Engineer: What are we binding, and what are we starting from?

Analyst: The target is glutaredoxin-related protein 5, mitochondrial, from Aphidomorpha, and the binder is a nanobody.

Target sequence: MTSLLRQMCNINKTTRISSLNIYKQFLCTKSDDPIQSHIGKLVKGNKIVVFMKGNPQAPRCGFSNAVVDILNIHKAKFEAHDVLVDENLRNGIKEFSNWPTIPQVFVDGEFIGGCDILLQLHRSGELDKILEKNNQEKPVA

Starting nanobody, numbered straight along the chain: EVQLVESGGGLVQAGESLRLSCAASGSIANIFWMGWYRQPPGKQREGVAAIDSGGGAIYAESVKGRFAISKANAKNTVYLQMNSLRPEDTAVYYCKVYTSEGPYWGQGTQVTVSS

Predicted structure:
Amino acid sequence: MTSLLRQMCNINKTTRISSLNIYKQFLCTKSDDPIQSHIGKLVKGNKIVVFMKGNPQAPRCGFSNAVVDILNIHKAKFEAHDVLVDENLRNGIKEFSNWPTIPQVFVDGEFIGGCDILLQLHRSGELDKILEKNNQEKPVA
Amino acid sequence: EVQLVESGGGLVQAGESLRLSCAASGSIANIFWMGWYRQPPGKQREGVAAIDSGGGAIYAESVKGRFAISKANAKNTVYLQMNSLRPEDTAVYYCKVYTSEGPYWGQGTQVTVSS
């Protein structure tokens, strides 16, 4: 049993990942957790993936509704996952992204923000670039 | 428990302008985003413009450069300045506000643009 106690991803315990323990916010050992693995597959399964309360046709909170509406105004196609139907998903996505709130938006597997960040990005004009660049061409690395 | 009252709609000719107003009242402290939607005759409701608490605005592509959204924080009022109106802008225009508890909608105001 590879429980959380043995693999202690939590900050307040030293793990067998010795001197890299301060590196843990980037390399959290939750990857062998079934819910973390599942979320990893979800965010890679579509170009734009949203974790929200409710669904795009019936958002269950105003922050989730705002994210859907921002994306629809930009005419972005996205996949949505309702965290209210699965508490493991709801808690798991917060750990996966290291972000405490819902909704959460991923583009090409990278977390780009929640409601507040998307609003800031649209204000600056950067959101169109993020959505178009990731939707139309692969990043040059 | 947010109430929204739209005003400023009416009949105008193509190329003219209108300014819509939406005044919010009630439990308004948690409003973080405000906007306008429209429903053309026989079509689904669509987003037009929205503005956040810091003044950041987003527009549907079909209205960019013609419409301008703004707000007066002291009045809890959002405005939509609609310039260079076209017959295809004919719709019922709805104000929408976003709170943590959910969205609230106004009753709508008719805008008709004749050729």

Every structure and every outcome here is computed, with the effect of each change inferred from how a structure prediction model rates the interface, and none of it is measured.

Engineer: The first round is D52E, in CDR2. What is the binding verdict?

Analyst: Unfavorable: much weaker predicted binding. In the parent, the starting design, D52 only grazes the target's L119 and R123. With E52 the model no longer settles on a way of docking. Both side chains are negative, so charge doesn't separate them; the likelier problem is the extra length of glutamate.

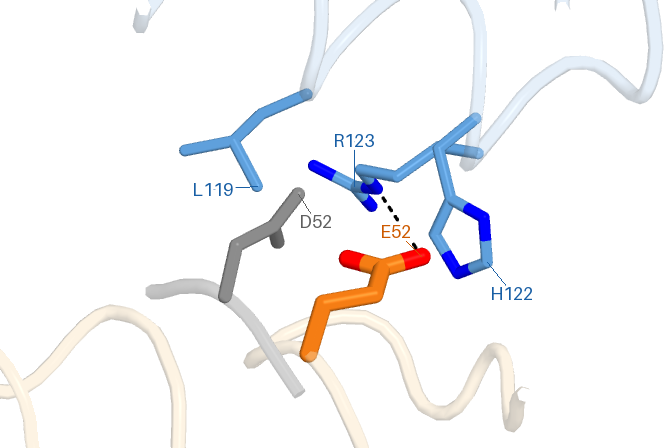
Close-up of D52E, with the old side chain in gray, the new one in orange and the target's L119, H122 and R123 in blue. Dashes in these pictures mark polar contacts in a single prediction; the description keeps to bonds found in a majority of the models.

Engineer: D52 stays, then. The next round is G54E+G102R, one replacement in CDR2 and one in CDR3. True or false: the binder no longer binds as well as the parent?

Analyst: False; it is predicted to bind better, so both replacements are carried forward. G54 has only a slight contact with the target's R123, whereas E54 lies against it, and a negative side chain plausibly suits that positive residue. R102 touches the target's G62 as lightly as G102 did, and loses a slight contact with C61. The two changes came together, so neither can be given the credit.

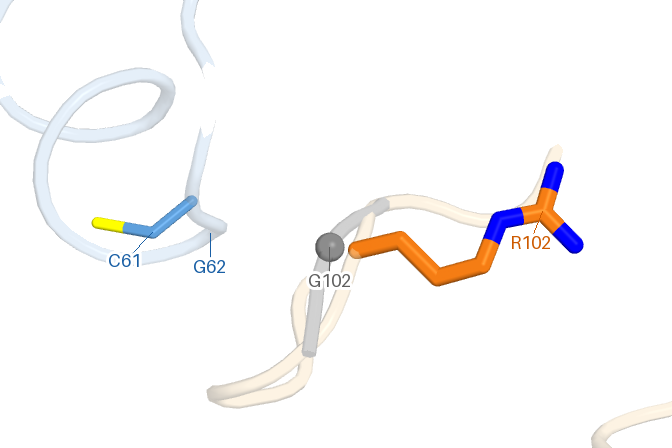
Close-up of G102R, with the target's C61 and G62.

Engineer: Now D52Q+Y59S, both in CDR2. Beneficial, detrimental or neutral?

Analyst: Detrimental, by a wide margin in the predictions. In the new parent, D52 sits against the target's R123 and forms a salt bridge with it, while Y59 just reaches I73. The variant has no dependable docked arrangement. Glutamine has no charge, so it can't keep the salt bridge, which probably matters, but Y59S may share the blame.

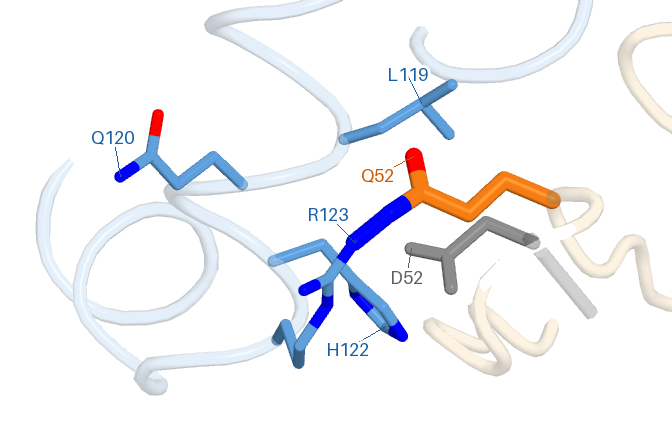
Close-up of D52Q, with the target's L119, Q120, H122 and R123.

Engineer: Next is F32Y in CDR1, which adds a single hydroxyl to the ring. Does the variant gain or lose affinity?

Analyst: It loses affinity, and the predicted drop is large. F32 nestles against the target's G62, F63, A66 and C115. With Y32 the model can't place the binder with any confidence. The likely reason is that this mostly apolar spot has no good place for a polar hydroxyl.

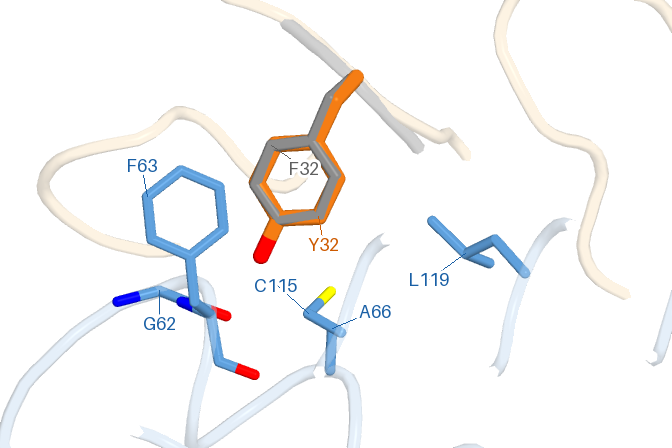
Close-up of F32Y, the variant laid onto the earlier design's pose, with the target's G62, F63, A66, C115 and L119.

Engineer: Moving to CDR3, what is the verdict on Y98D?

Analyst: Unfavorable: far weaker binding is predicted. Y98 covers the target's N65, A66 and D69 and hydrogen-bonds to D69. D98 instead contacts G62 and N65, with a hydrogen bond to N65, but its negative charge lies close to the negative D69. W33 gains a hydrogen bond to D69 and K96 a contact with N65, while S100 loses its backbone bond to G62. Repulsion between like charges, along with the lost ring, is a reasonable explanation.

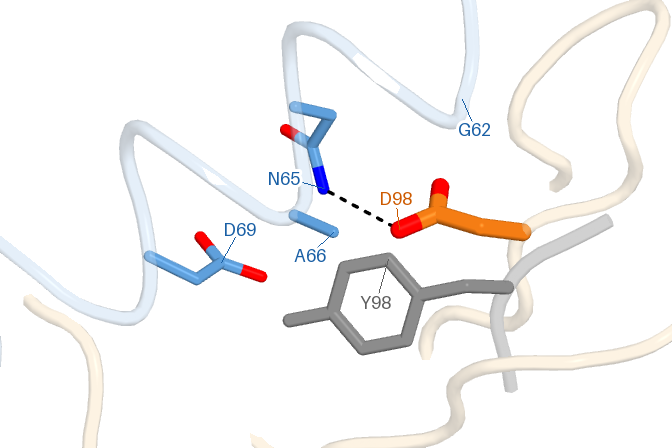
Close-up of Y98D, with the target's G62, N65, A66 and D69.

Engineer: The parent is unchanged, so next is E101P, also in CDR3. True or false: it binds less well than the parent?

Analyst: True, and by a lot, according to the predictions. E101 makes only passing contact with the target's R60, C61 and G62, so little is lost there directly. Even so, the variant has no reliable docked position. Proline restricts the backbone, and it may stop the loop from taking the shape its neighbors need.

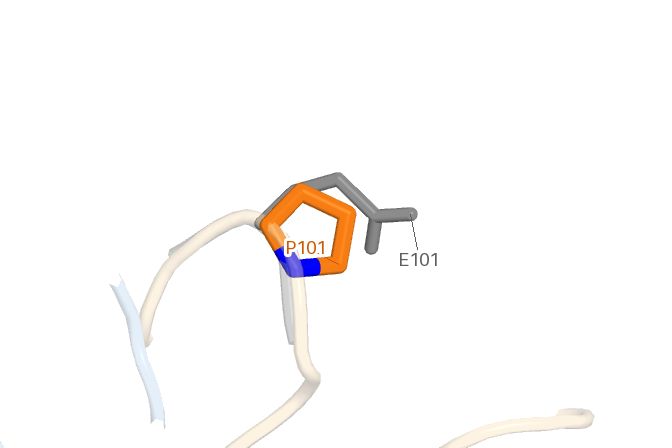
Close-up of E101P, with no target residue near enough to be drawn.

Engineer: Back to position 98 with Y98Q, which is polar but uncharged. Which label fits?

Analyst: Detrimental, again with a large predicted loss. The parent's Y98 has the same contacts with the target's N65, A66 and D69 as before, and Q98 leaves the model without a convincing complex. Glutamine can still hydrogen-bond, so the missing aromatic ring is the likelier cause. That also fits Y98D, which lost the ring too.

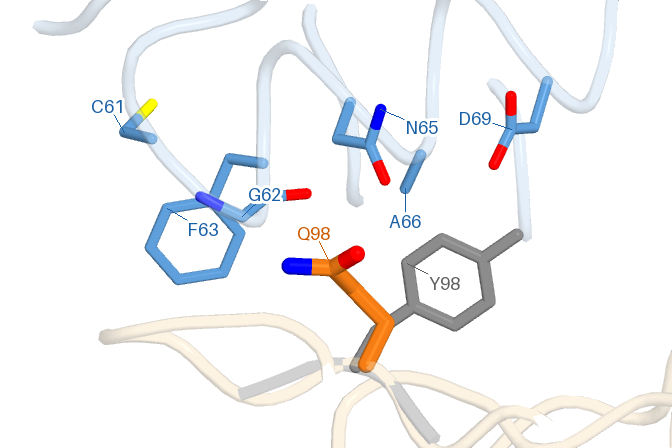
Close-up of Y98Q, the variant laid onto the earlier design's pose, with the target's C61, G62, F63, N65, A66 and D69.

Engineer: G56V+S100L is next, pairing CDR2 with CDR3. Does affinity rise or fall?

Analyst: It falls steeply in the predictions. G56 lightly touches the target's R123. S100 rests on F63 and pairs backbone to backbone with G62. With both replaced, no trustworthy pose remains. Both new side chains are bulkier and may crowd the interface, but the round can't say which one does the harm.

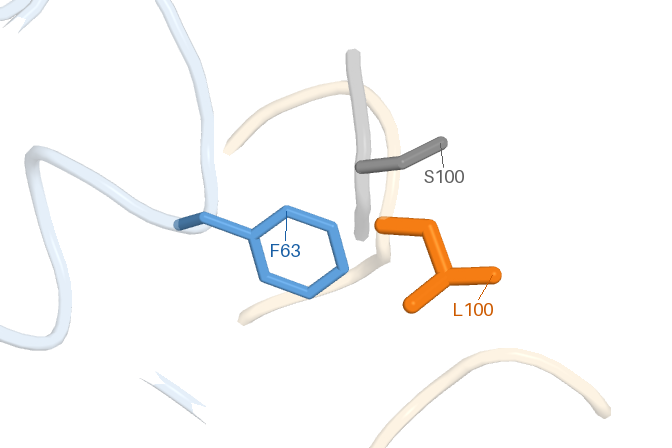
Close-up of S100L, with the target's F63.

Engineer: Now W33L in CDR1, which swaps a large aromatic side chain for a smaller one. What is the verdict?

Analyst: Favorable: much stronger predicted binding, and L33 joins the parent. W33 contacts the target's A66, D69, I70 and L119, while L33 keeps only A66 and I70. The contacts therefore don't explain the gain. Perhaps the smaller apolar side chain simply fits with less strain.

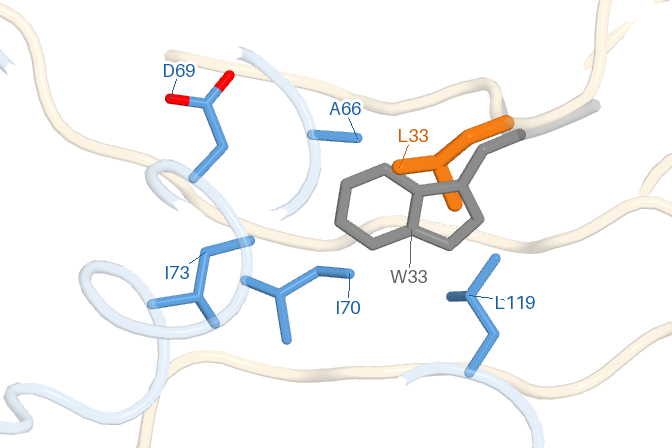
Close-up of W33L, with the target's A66, D69, I70, I73 and L119.

Engineer: With L33 in place, take G56Q+K96S. True or false: the variant binds as well as the parent?

Analyst: False; it is predicted to bind far less well. Q56 gains a firmer contact with the target's R123, and P103 picks up C61. But K96 had a hydrogen bond to N65 and a salt bridge with D69, and S96 has no steady contact at all. D52 also comes away from R123, and S100 loses its backbone bond to G62. Losing the positive charge opposite D69 is a likely cause, though G56Q can't be cleared.

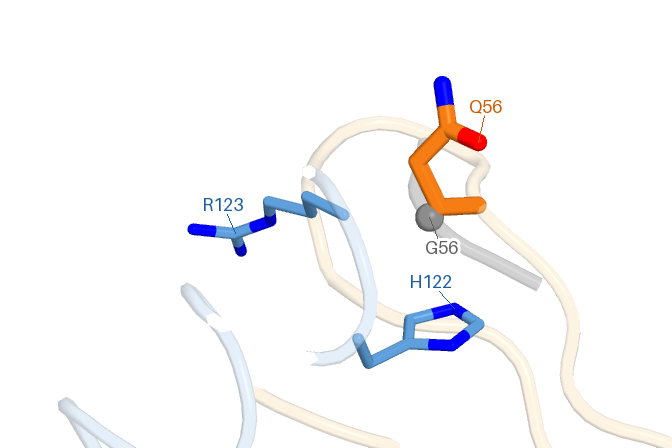
Close-up of G56Q, with the target's H122 and R123.

Engineer: E54L+G56R puts two replacements close together in CDR2. Which label applies?

Analyst: Detrimental, with another large predicted loss. E54 forms a salt bridge with the target's R123, which L54 scarcely touches. R56 finds a new salt bridge with D116 and contacts L119 and R123, yet D52 loses its own salt bridge with R123. The pair removes one negative charge near R123 and adds a positive one, which probably disfavors this arrangement. The two effects can't be separated.

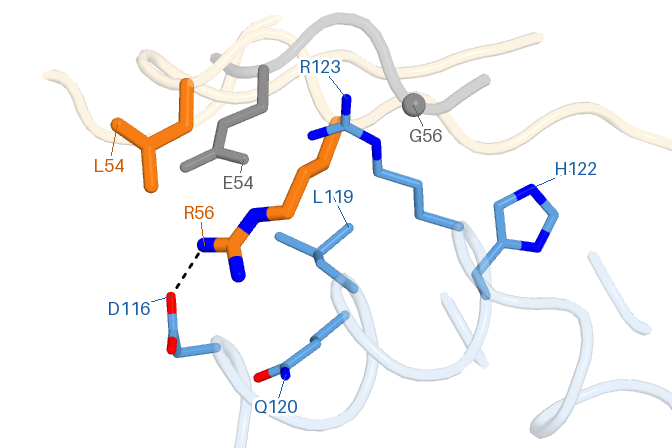
Close-up of E54L and G56R, with the target's D116, L119, Q120, H122 and R123.

Engineer: What about I58L+P103A, in CDR2 and CDR3? Does the variant gain or lose affinity?

Analyst: It gains affinity in the predictions, a plain improvement, and both replacements are kept. L58 touches the same target residues as I58 did: I70, I73, H74 and H122. A103 still rests on N65, as P103 did. The listed contacts don't change, so they don't explain the gain or show which replacement brings it.

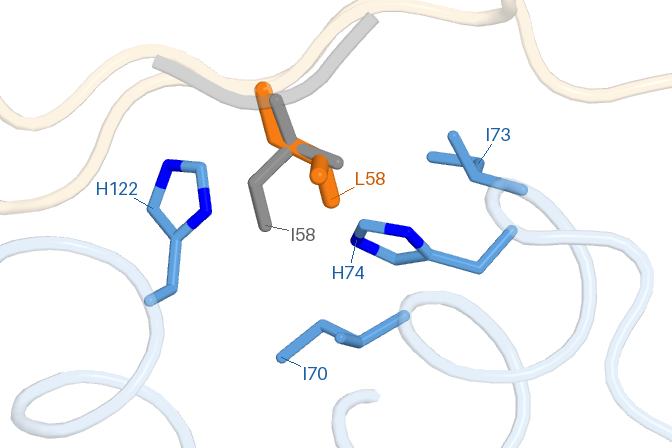
Close-up of I58L, with the target's I70, I73, H74 and H122.

Engineer: From that parent, F32W+L33V changes two neighbors in CDR1. What is the verdict?

Analyst: Unfavorable: far weaker predicted binding. F32 sits among the target's G62, F63, A66 and C115, and L33 contacts A66. The variant gives no firm docked arrangement. Tryptophan is larger than phenylalanine and valine is shorter than leucine, so either could spoil the fit, and the round doesn't tell them apart.

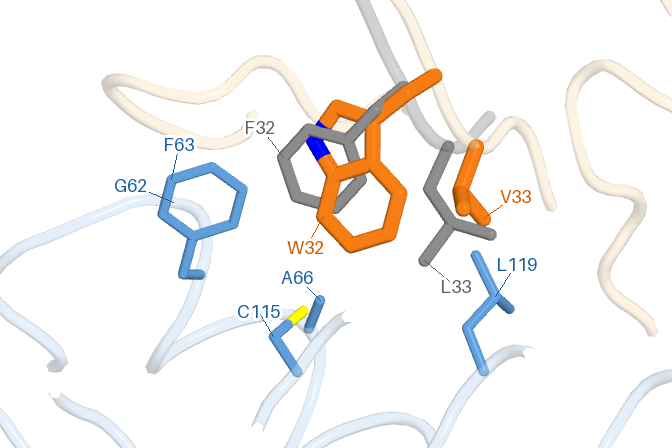
Close-up of F32W and L33V, with the target's G62, F63, A66, C115 and L119.

Engineer: L33W+T99I returns the original tryptophan and also changes CDR3. True or false: it binds less well than the parent?

Analyst: True, and the predicted loss is large. W33 contacts the target's A66, D69 and L119 and hydrogen-bonds to D69, which is more than L33 manages. T99 loses only slight contacts with G62 and F63. The contacts don't account for the drop. It does agree with W33L, where tryptophan was also the poorer choice, but T99I may contribute.

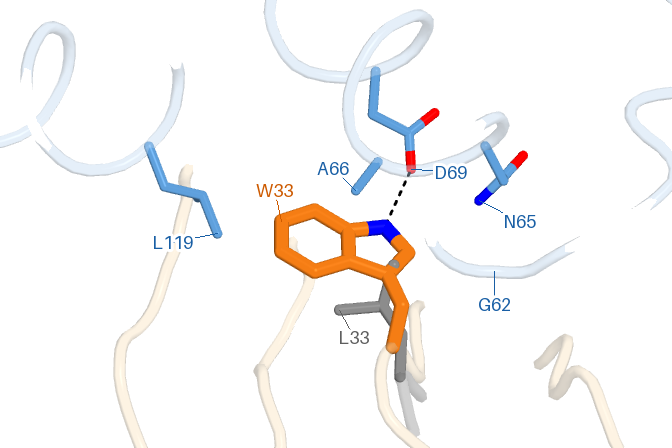
Close-up of L33W, the old binder laid onto the new pose, with the target's G62, N65, A66, D69 and L119.

Engineer: L33A tests a still smaller side chain at that position, on its own. Beneficial, detrimental or neutral?

Analyst: Detrimental, by a wide margin in the predictions. L33 rests on the target's A66, and A33 has no lasting contact with the target. Alanine is probably too short to fill the space.

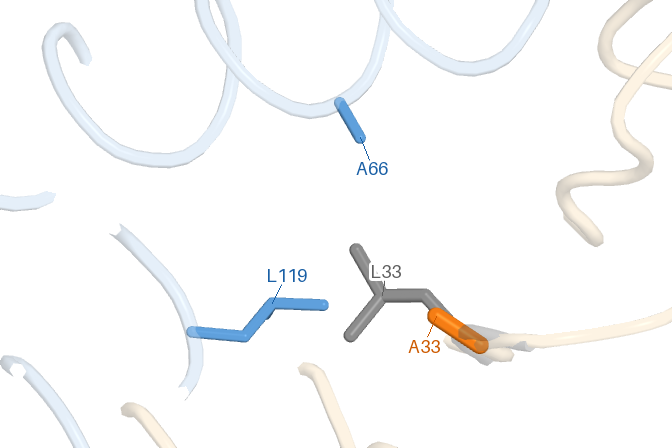
Close-up of L33A, with the target's A66 and L119.

Engineer: So which design ends up as the best?

Analyst: The parent from the I58L+P103A round, which carries W33L, G54E, I58L, G102R and P103A. It is predicted to bind far better than the starting design, with a confidently modelled interface.

Final design: EVQLVESGGGLVQAGESLRLSCAASGSIANIFLMGWYRQPPGKQREGVAAIDSEGGALYAESVKGRFAISKANAKNTVYLQMNSLRPEDTAVYYCKVYTSERAYWGQGTQVTVSS

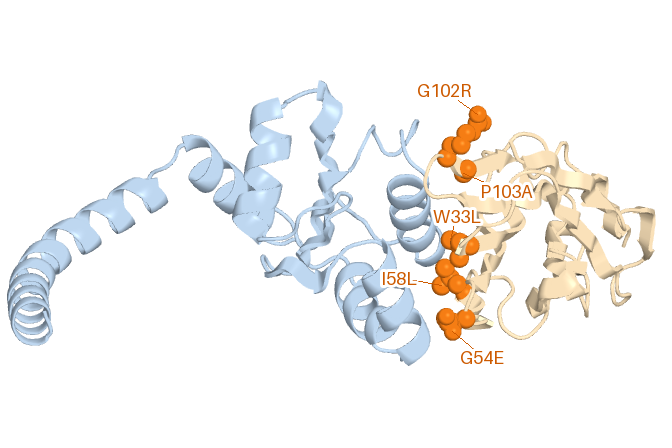
The whole final complex, with the target in pale blue, the binder in pale orange and the side chains that differ from the start as orange spheres.

Engineer: What does this target want from a binder?

Analyst: The predictions favor an apolar center with charges placed around it. At the center, F32 should stay phenylalanine, since a hydroxyl alone is enough to undo it. Position 33 wants leucine: tryptophan and alanine both do worse in single comparisons, and valine fails alongside F32W. Position 58 suits an apolar side chain against the target's I70 and I73. Leucine is the current choice, though its benefit can't be separated from P103A.

Around the target's D69, the predictions favor Y98, whose ring neither aspartate nor glutamine replaces, and probably K96, whose positive charge was lost only alongside G56Q. Around R123 they favor negative side chains. D52 should keep both its charge and its short length. E54 looks useful, but it arrived with G102R and was removed only alongside G56R.

The things to avoid are a negative charge near D69, proline at 101 and, more tentatively, bulk at 56 or 100. Every replacement at those last two positions was tested as part of a pair. Contact lists need caution too: W33L is predicted to improve binding while touching fewer target residues, so fit can matter more than the number of neighbors.